# Refining a minibinder against a tetratricopeptide repeat protein

The target is a tetratricopeptide repeat protein from Actinomycetes.

Target sequence: MLGKNDPHTLSLADNLASDLHMLGHYTAARDLNRDTLDRSRRVLGEDHPQTMALVINLAADLYGLGEYAAARDMHQEALDRSRRLLGDDHPETLRSATNLARDLRALSEHAAARNLDRDTLDRSRRVLGDNHPHTLTSARSLAEDLCALGEHAAAEALQHWIDSHGS

Starting binder: MSLTPEEKIRLLRELDEKAERALEEVKKKDLSDPEVRREVEEIQFRFHDEELEIVGPDNLYFGGIFQKIAEMVILVRRAAAQ

Predicted starting complex, target first:
């Protein structure tokens, strides 16, 4: 019998948790991901891509459950590792930064979210281009942050830019 | 046109299987060749975009495809360092 700790078996458990999350079963997804993550850390190590995926997905489950501070801590961990392993400009690193910014907004940490979203937008424009969906997502996130900080003129200018791209 | 959760699950599973096969093929390639490394970089960008098309720009979840993309990147970076 294949062990529960085999990388392929861990990937299958991650897929099941993803299905549960997509169906809105956040508690079940969280419980499965937590158990799977504990095993992945011991067997594969903290920096293995499978372990990183489990950290990210457990954070998403926690976000779905409204546990934003826990999600923020785990998304920060994942972003730090992604920067080391994939590089600051890699699309998956930028996606991870977007996840963290969402947590920060949910926690009303708008200045931190704005700083992260601005950096992400600048990188996404260089790497993916102005019309790429992720670039537009980063711009919308930044506009939201600017609005929350009372920087309405800047938010409106950015929204104008968004409206002129991607369609 | 919004995908239902069930449609997303099916499409993500298909994409993950495709990514797993691509990763297995990458492991067989001669990554000492810079042109091969560039081809692998293009492959993982394509998977990133295909996943985004399925889950949408607001999705927080990284499915099994992230693991395959990350492994491809690590293999390429390791080979380039030699």
């Amino acid at each position: 019998m294949l062990g529960k700790n085999d990388p392929h078996t861990l990937s299958l458990a991650d897929n099941l948790a993803s299905d549960l999350h997509m169906l809105g079963h956040y508690t079940a997804a969280r419980d499965l991901n937590r158990d799977t993550l504990d095993r992945s850390r011991r067997v594969l190590g903290e920096d293995h891509p499978q372990t990183m995926a489990l950290v990210i997905n457990l954070a998403a489950d926690l976000y779905g459950l409204g546990e934003y501070a826990a999600a923020r801590d785990m998304h920060q961990e994942a972003l730090d590792r992604s920067r080391r392993l994939l590089g600051d400009d890699h699309p998956e690193t930028l996606r991870s930064a977007t996840n963290l910014a969402r947590d920060l907004r949910a926690l009303s940490e708008h200045a931190a979210a704005r700083n992260l979203d601005r950096d992400t937008l600048d990188r996404s424009r260089r790497v993916l281009g102005d019309n790429h969906p992720h670039t537009l997502t980063s711009a919308r996130s930044l506009a939201e942050d600017l609005c929350a900080l009372g920087e309405h003129a800047a938010a409106e200018a950015l929204q104008h830019w968004i409206d002129s791209h991607g369609s | 046109m919004s995908l239902t959760p069930e449609e997303k699950i099916r499409l993500l599973r298909e994409l993950d299987e495709k990514a797993e096969r691509a990763l297995e093929e990458v492991k067989k390639k001669d990554l000492s060749d810079p042109e091969v490394r560039r081809e692998v970089e293009e492959i993982q960008f394509r998977f990133h975009d295909e996943e985004l098309e399925i889950v949408g720009p607001d999705n927080l979840y990284f499915g099994g495809i992230f693991q395959k993309i990350a492994e491809m990147v690590i293999l390429v970076r390791r080979a380039a360092a030699q």

Every structure and outcome here is a computed prediction, untested by experiment.

## Helix 2 and the loop that follows

The first variant combines Q44A and H48K, and is predicted to weaken the interface. The binder's Q44 had a hydrogen bond to target H90, which alanine cannot make. At binder position 48, lysine turns a hydrogen bond with target E92 into a salt bridge, but also brings positive charge close to target R95. Either cost could matter. The starting design remains the incumbent, the best so far and the base for the next variant.

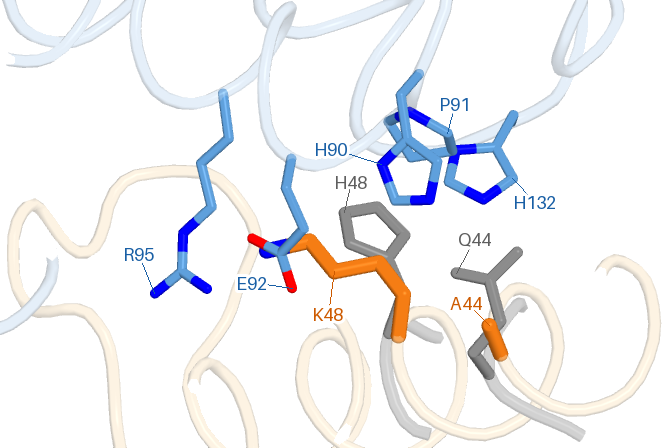
H48K and Q44A near target H90, E92 and R95, with old side chains gray, new ones orange and target residues blue. Dashes in these pictures mark polar contacts in a single prediction; the discussion ignores those that don't recur across predictions.

H48Y, D49S and A70I together appear to impair predicted binding. The binder gives up hydrogen bonds to target E92 and H132, which may outweigh the isoleucine's added contact with target L86 and E92. The incumbent stays.

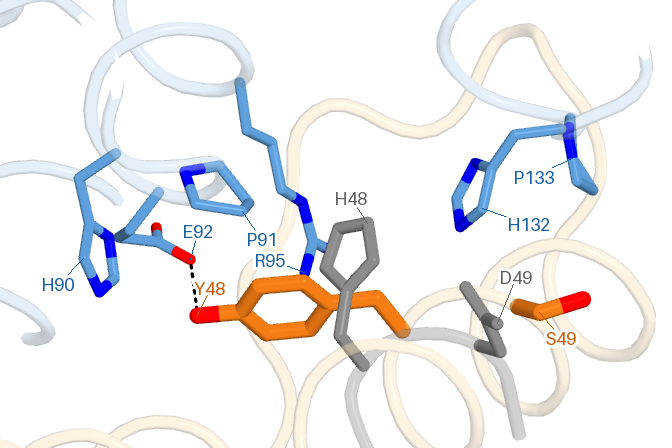
H48Y and D49S near target P91, E92, H132 and P133.

Next comes Y61V, whose predicted binding is stronger than the incumbent's. The loop's tyrosine lay against target S18, H21, N57 and A60 and hydrogen-bonded to target N33; valine keeps only target H21. Those losses do not explain the gain, though a smaller residue may let the binder settle differently, since its I74 and R77 now rest on target L85. Y61V carries forward.

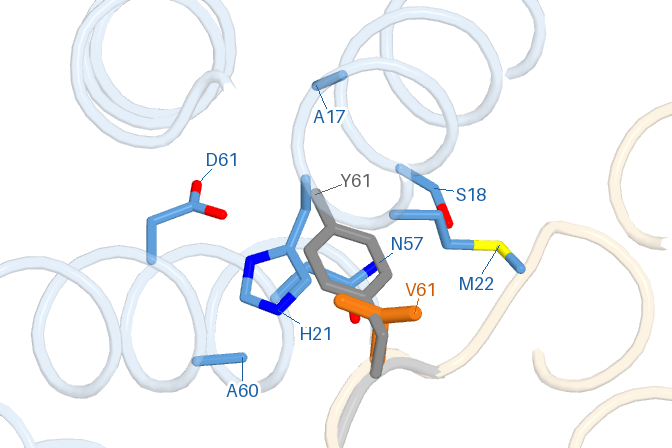
Y61V among target S18, H21, N57 and A60.

## Along helices 2 and 3

Basically, E6T, F45M and I74L leave predicted binding where it was. Methionine still meets target P91, leucine still meets target P49 and L85, and binder position 6 was hardly involved. These look like interchangeable hydrophobic contacts, and none of the mutations is kept.

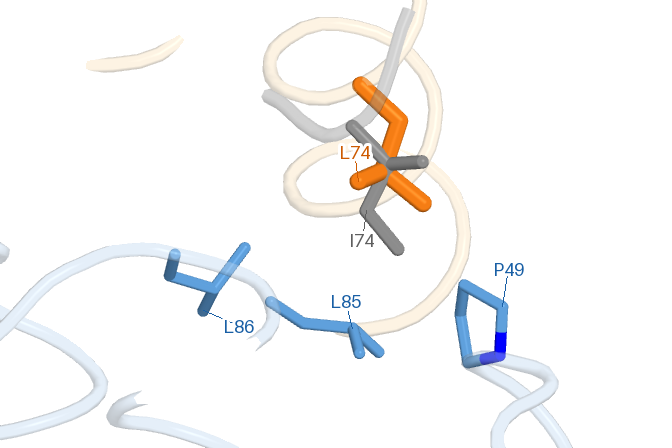
I74L beside target P49, L85 and L86.

As for F45T, L52F and A70M, this variant is modelled to bind more loosely. Threonine loses touch with target P91, and methionine finds nothing beyond the target P49 that alanine already reached. The new phenylalanine settles against target P133 and H134, apparently without compensating. All three are dropped.

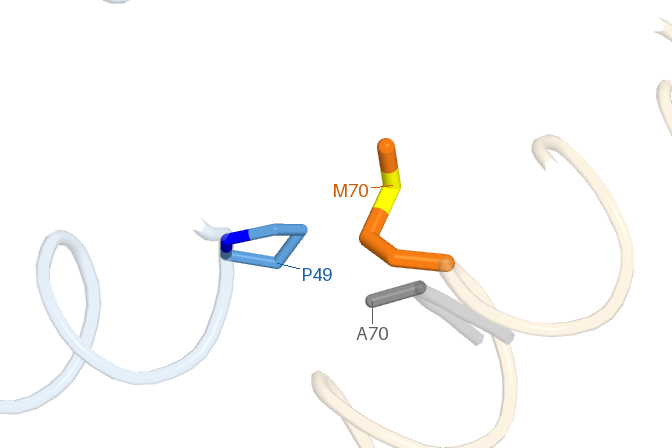
A70M beside target P49, with the old binder laid onto the new pose.

The prediction for I69Y with R77L is that binding falls sharply. Tyrosine adds a hydrogen bond to target E92, but leucine cannot reproduce the arginine's hydrogen bond to the backbone of target L85, and only grazes that residue. Losing arginine is a plausible cause, though this pair cannot separate the two effects. The incumbent holds.

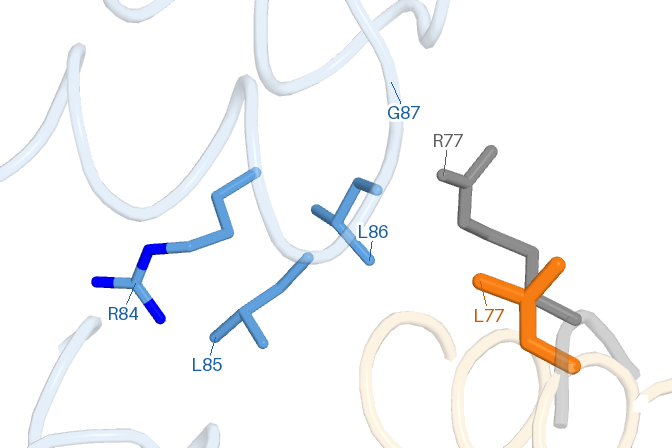
R77L near target R84, L85 and L86.

## The loop and helix 3

The model says F62V with E71R strengthens the interface. Valine keeps the loop's backbone hydrogen bond to target N57 and its contact with target I56, while trading target R95 for A53. Binder position 71 touches target P49 either way. A compact side chain may fit the loop better, but neither mutation is tested alone here. Both join the incumbent.

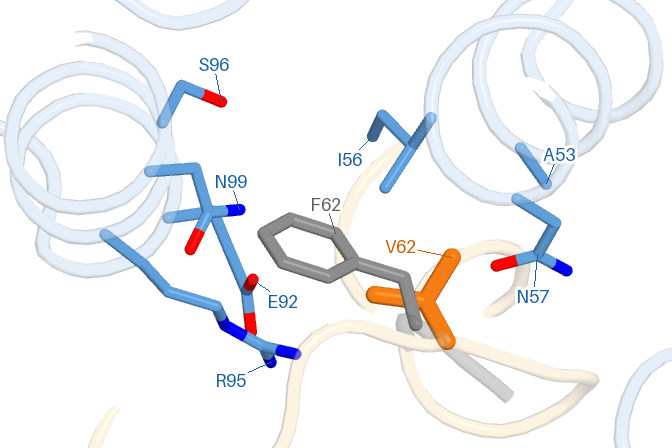
F62V among target A53, I56, N57 and R95.

R77Y alone appears to impair predicted binding severely, and is discarded. Arginine donated hydrogen bonds to the backbone of target R84 and L85, whereas tyrosine merely brushes target L85 and L86. A target helix ends here, and the exposed carbonyls at such an end probably suit a long, positively charged donor.

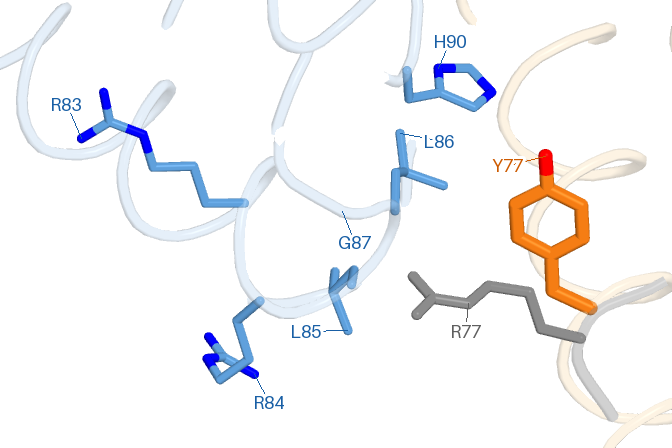
R77Y beside target R84, L85, L86 and G87.

For the variant with N59Y, V61Y and F66R, predicted binding is far weaker than the incumbent's. The tyrosines add hydrogen bonds to target S18, N33 and D61. Arginine, however, abandons the hydrophobic patch of target M52, A53 and I56, pairing with target E92 close to the like-charged R95. That could be costly, as could undoing the helpful Y61V. Nothing carries forward.

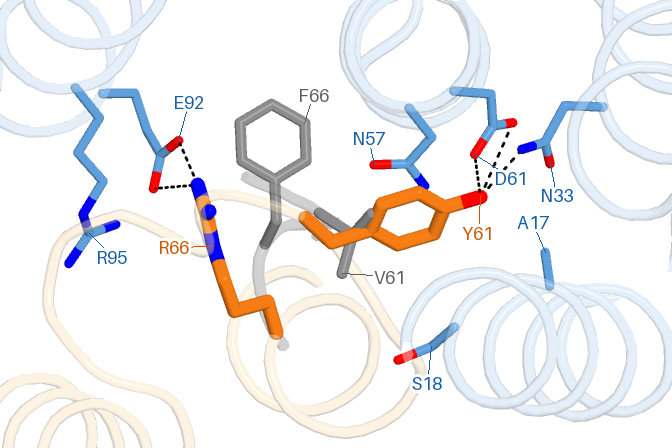
V61Y and F66R with target S18, N33, D61, E92 and R95.

## Helix 2 around target R95

Taken together, H48Y, N59G and A70L push predicted binding downward. Tyrosine lies against target P91, E92 and R95 but lacks histidine's hydrogen bond. Leucine reaches target M52 and L86, while contacts with target M22, V127 and H132 disappear elsewhere. Added bulk may be shifting the binder, or glycine loosening its loop. The incumbent is unchanged.

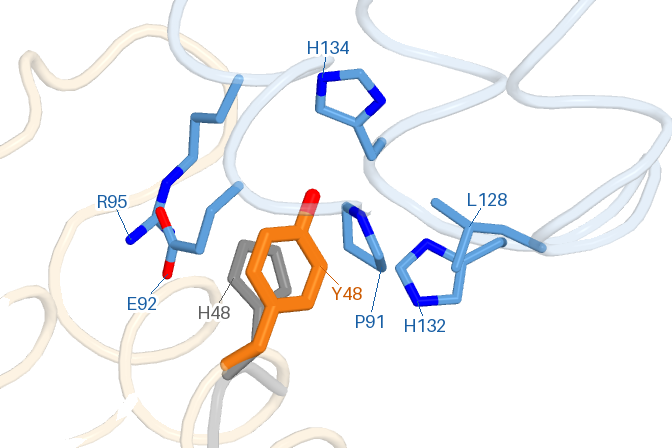
H48Y near target P91, E92 and R95.

With L52R, the binder is expected to hold the target more loosely. Leucine only skimmed target H132, P133 and H134; arginine ends up near target R95. Repulsion between the two positive charges is a likely explanation, and leucine stays.

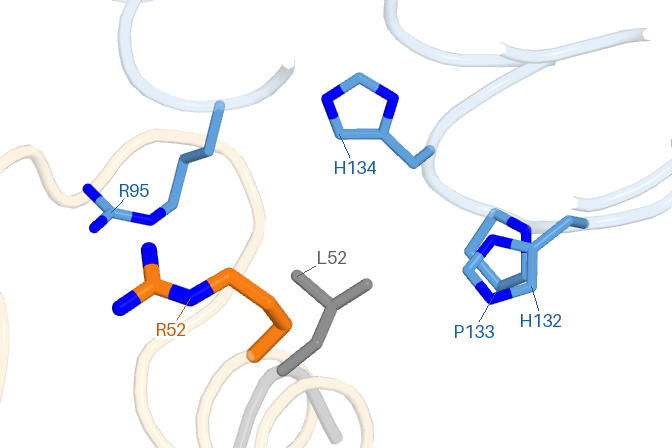
L52R with target R95, H132, P133 and H134.

Here is the call for H48F, R71E and V73A: predicted binding is up. Phenylalanine gives up histidine's hydrogen bond but spreads across target P91, E92, R95 and H132. The other two mutations, one restoring the original glutamate, reduce contact with target P49, L86 and H90. The ring's broad, uncharged face is a tempting explanation, although its effect is not isolated. This variant becomes the incumbent.

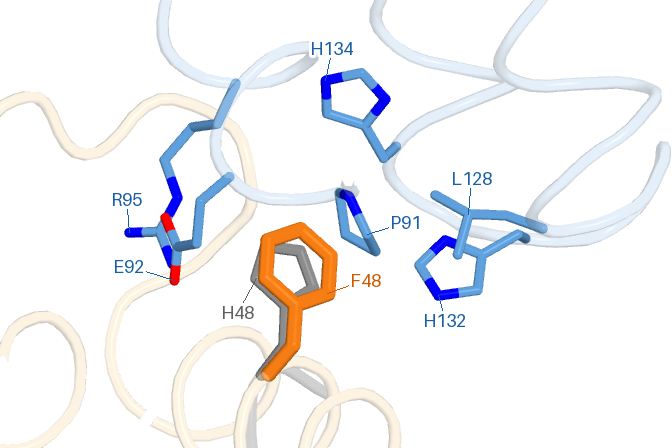
H48F among target P91, E92, R95 and H132.

## The surfaces around target P49 and P91

The model says Q67V leaves the strength of the interface intact. Valine loses glutamine's hydrogen bond to target D14 but still sits against target P49 and Q50, suggesting that the bond adds little overall. The incumbent keeps glutamine.

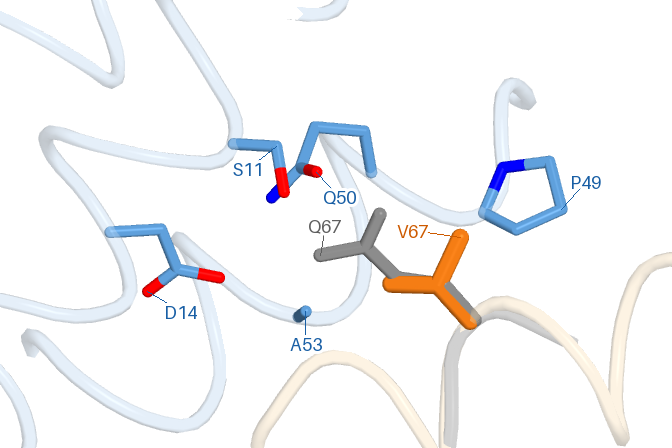
Q67V near target D14, P49 and Q50.

F45Y appears to have no real effect on predicted binding. Either ring covers target P91, V127 and L128, and the added hydroxyl finds no steady hydrogen bond with the target. Phenylalanine stays.

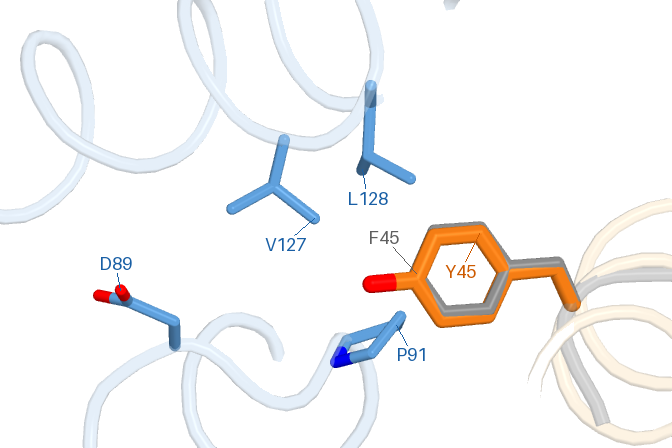
F45Y beside target P91, V127 and L128.

When S2N and V55A accompany Q67V, computed binding is on par with the incumbent's. Binder positions 2 and 55 make no lasting target contact, and the hydrogen bond to target D14 again seems dispensable. New contacts with target H132 and H134 bring no net benefit, so the variant is set aside.

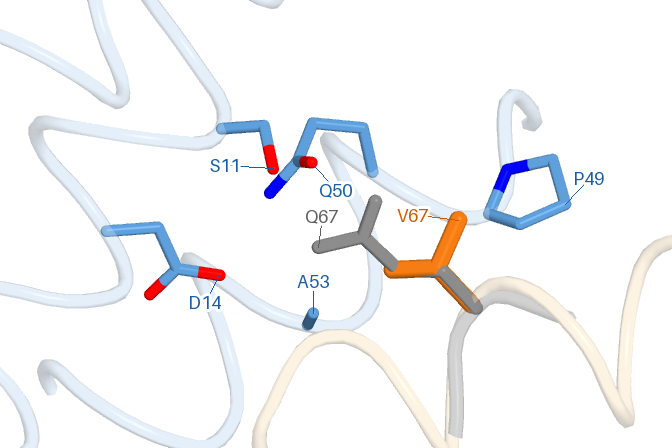
Q67V with target S11, D14, P49, Q50 and A53.

In essence, F45Y with L52I moves predicted binding neither way. Tyrosine preserves the ring's contacts, and isoleucine rests more firmly on target P133, apparently to little effect. Neither is adopted.

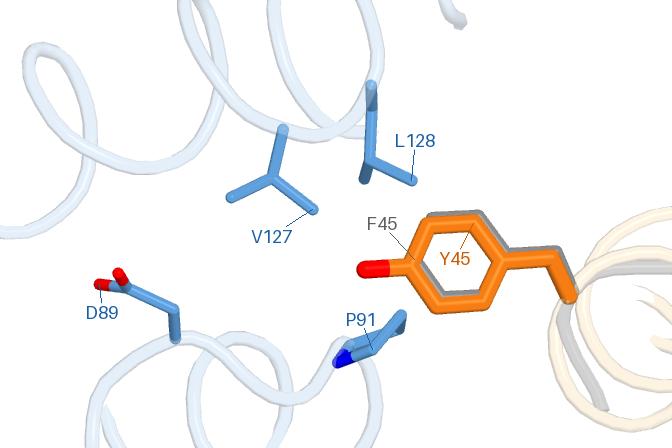
F45Y near target D89, P91, V127 and L128.

As for E71F, it is predicted to bind much like the incumbent. Phenylalanine leans on target P49, which glutamate scarcely reached, so that contact seems to be worth little. Glutamate remains.

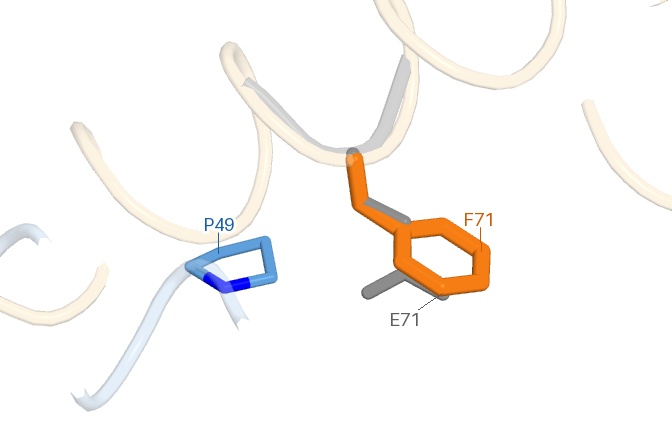
E71F beside target P49.

The call for E6L with A70T is that predicted binding is flat. Leucine meets target L23, and threonine adds target M52 and L86 to the existing P49 contact. Touching more of the target again fails to yield an improvement, and the incumbent stands.

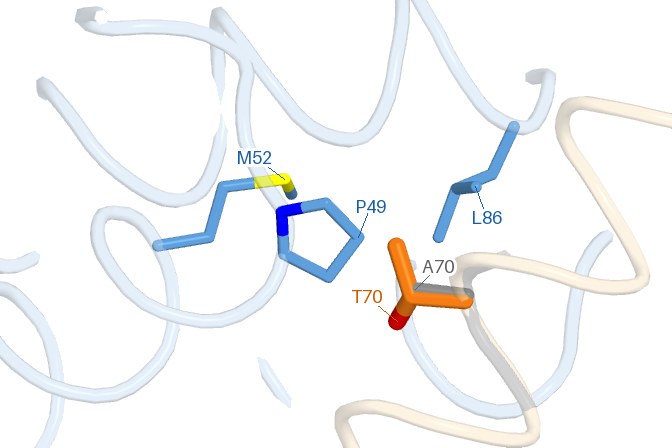
A70T among target P49, M52 and L86.

## The whole interface

The best design carries H48F, Y61V, F62V and V73A. It is predicted to bind far better than the starting design, and its interface is modelled with confidence.

Final binder: MSLTPEEKIRLLRELDEKAERALEEVKKKDLSDPEVRREVEEIQFRFFDEELEIVGPDNLVVGGIFQKIAEMAILVRRAAAQ

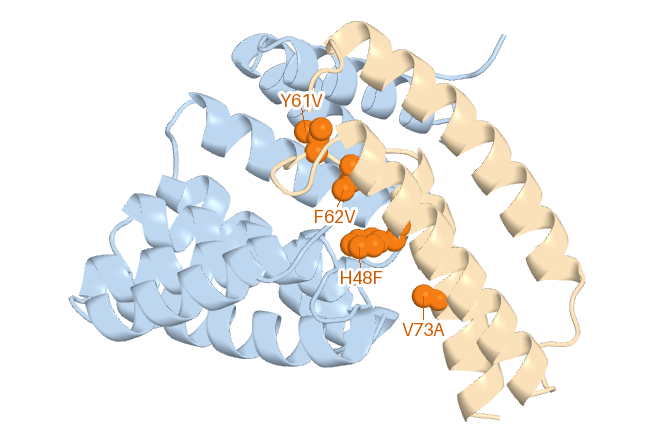
The final complex, with the target pale blue, the binder pale orange and side chains that differ from the start as orange spheres.

On helix 2, the predictions favor aromatic side chains: phenylalanine or tyrosine at binder position 45, against target P91, V127 and L128, and phenylalanine at position 48. In the loop they favor compact valines at 61 and 62, with a backbone hydrogen bond to target N57. Only the gain from Y61V is shown in isolation.

On helix 3, they favor keeping the binder's F66 on target M52, A53 and I56 and, most clearly, its R77 bonded to the backbone of target L85. Binder positions 67 and 71 are more forgiving.

They argue against positive charge near target R95, a feature of the poorer variants with lysine at binder position 48 or arginine at 52 or 66. Binder position 70 looks safest when small: threonine is tolerated, while isoleucine, leucine and methionine appear only in poorer variants, though always alongside other mutations.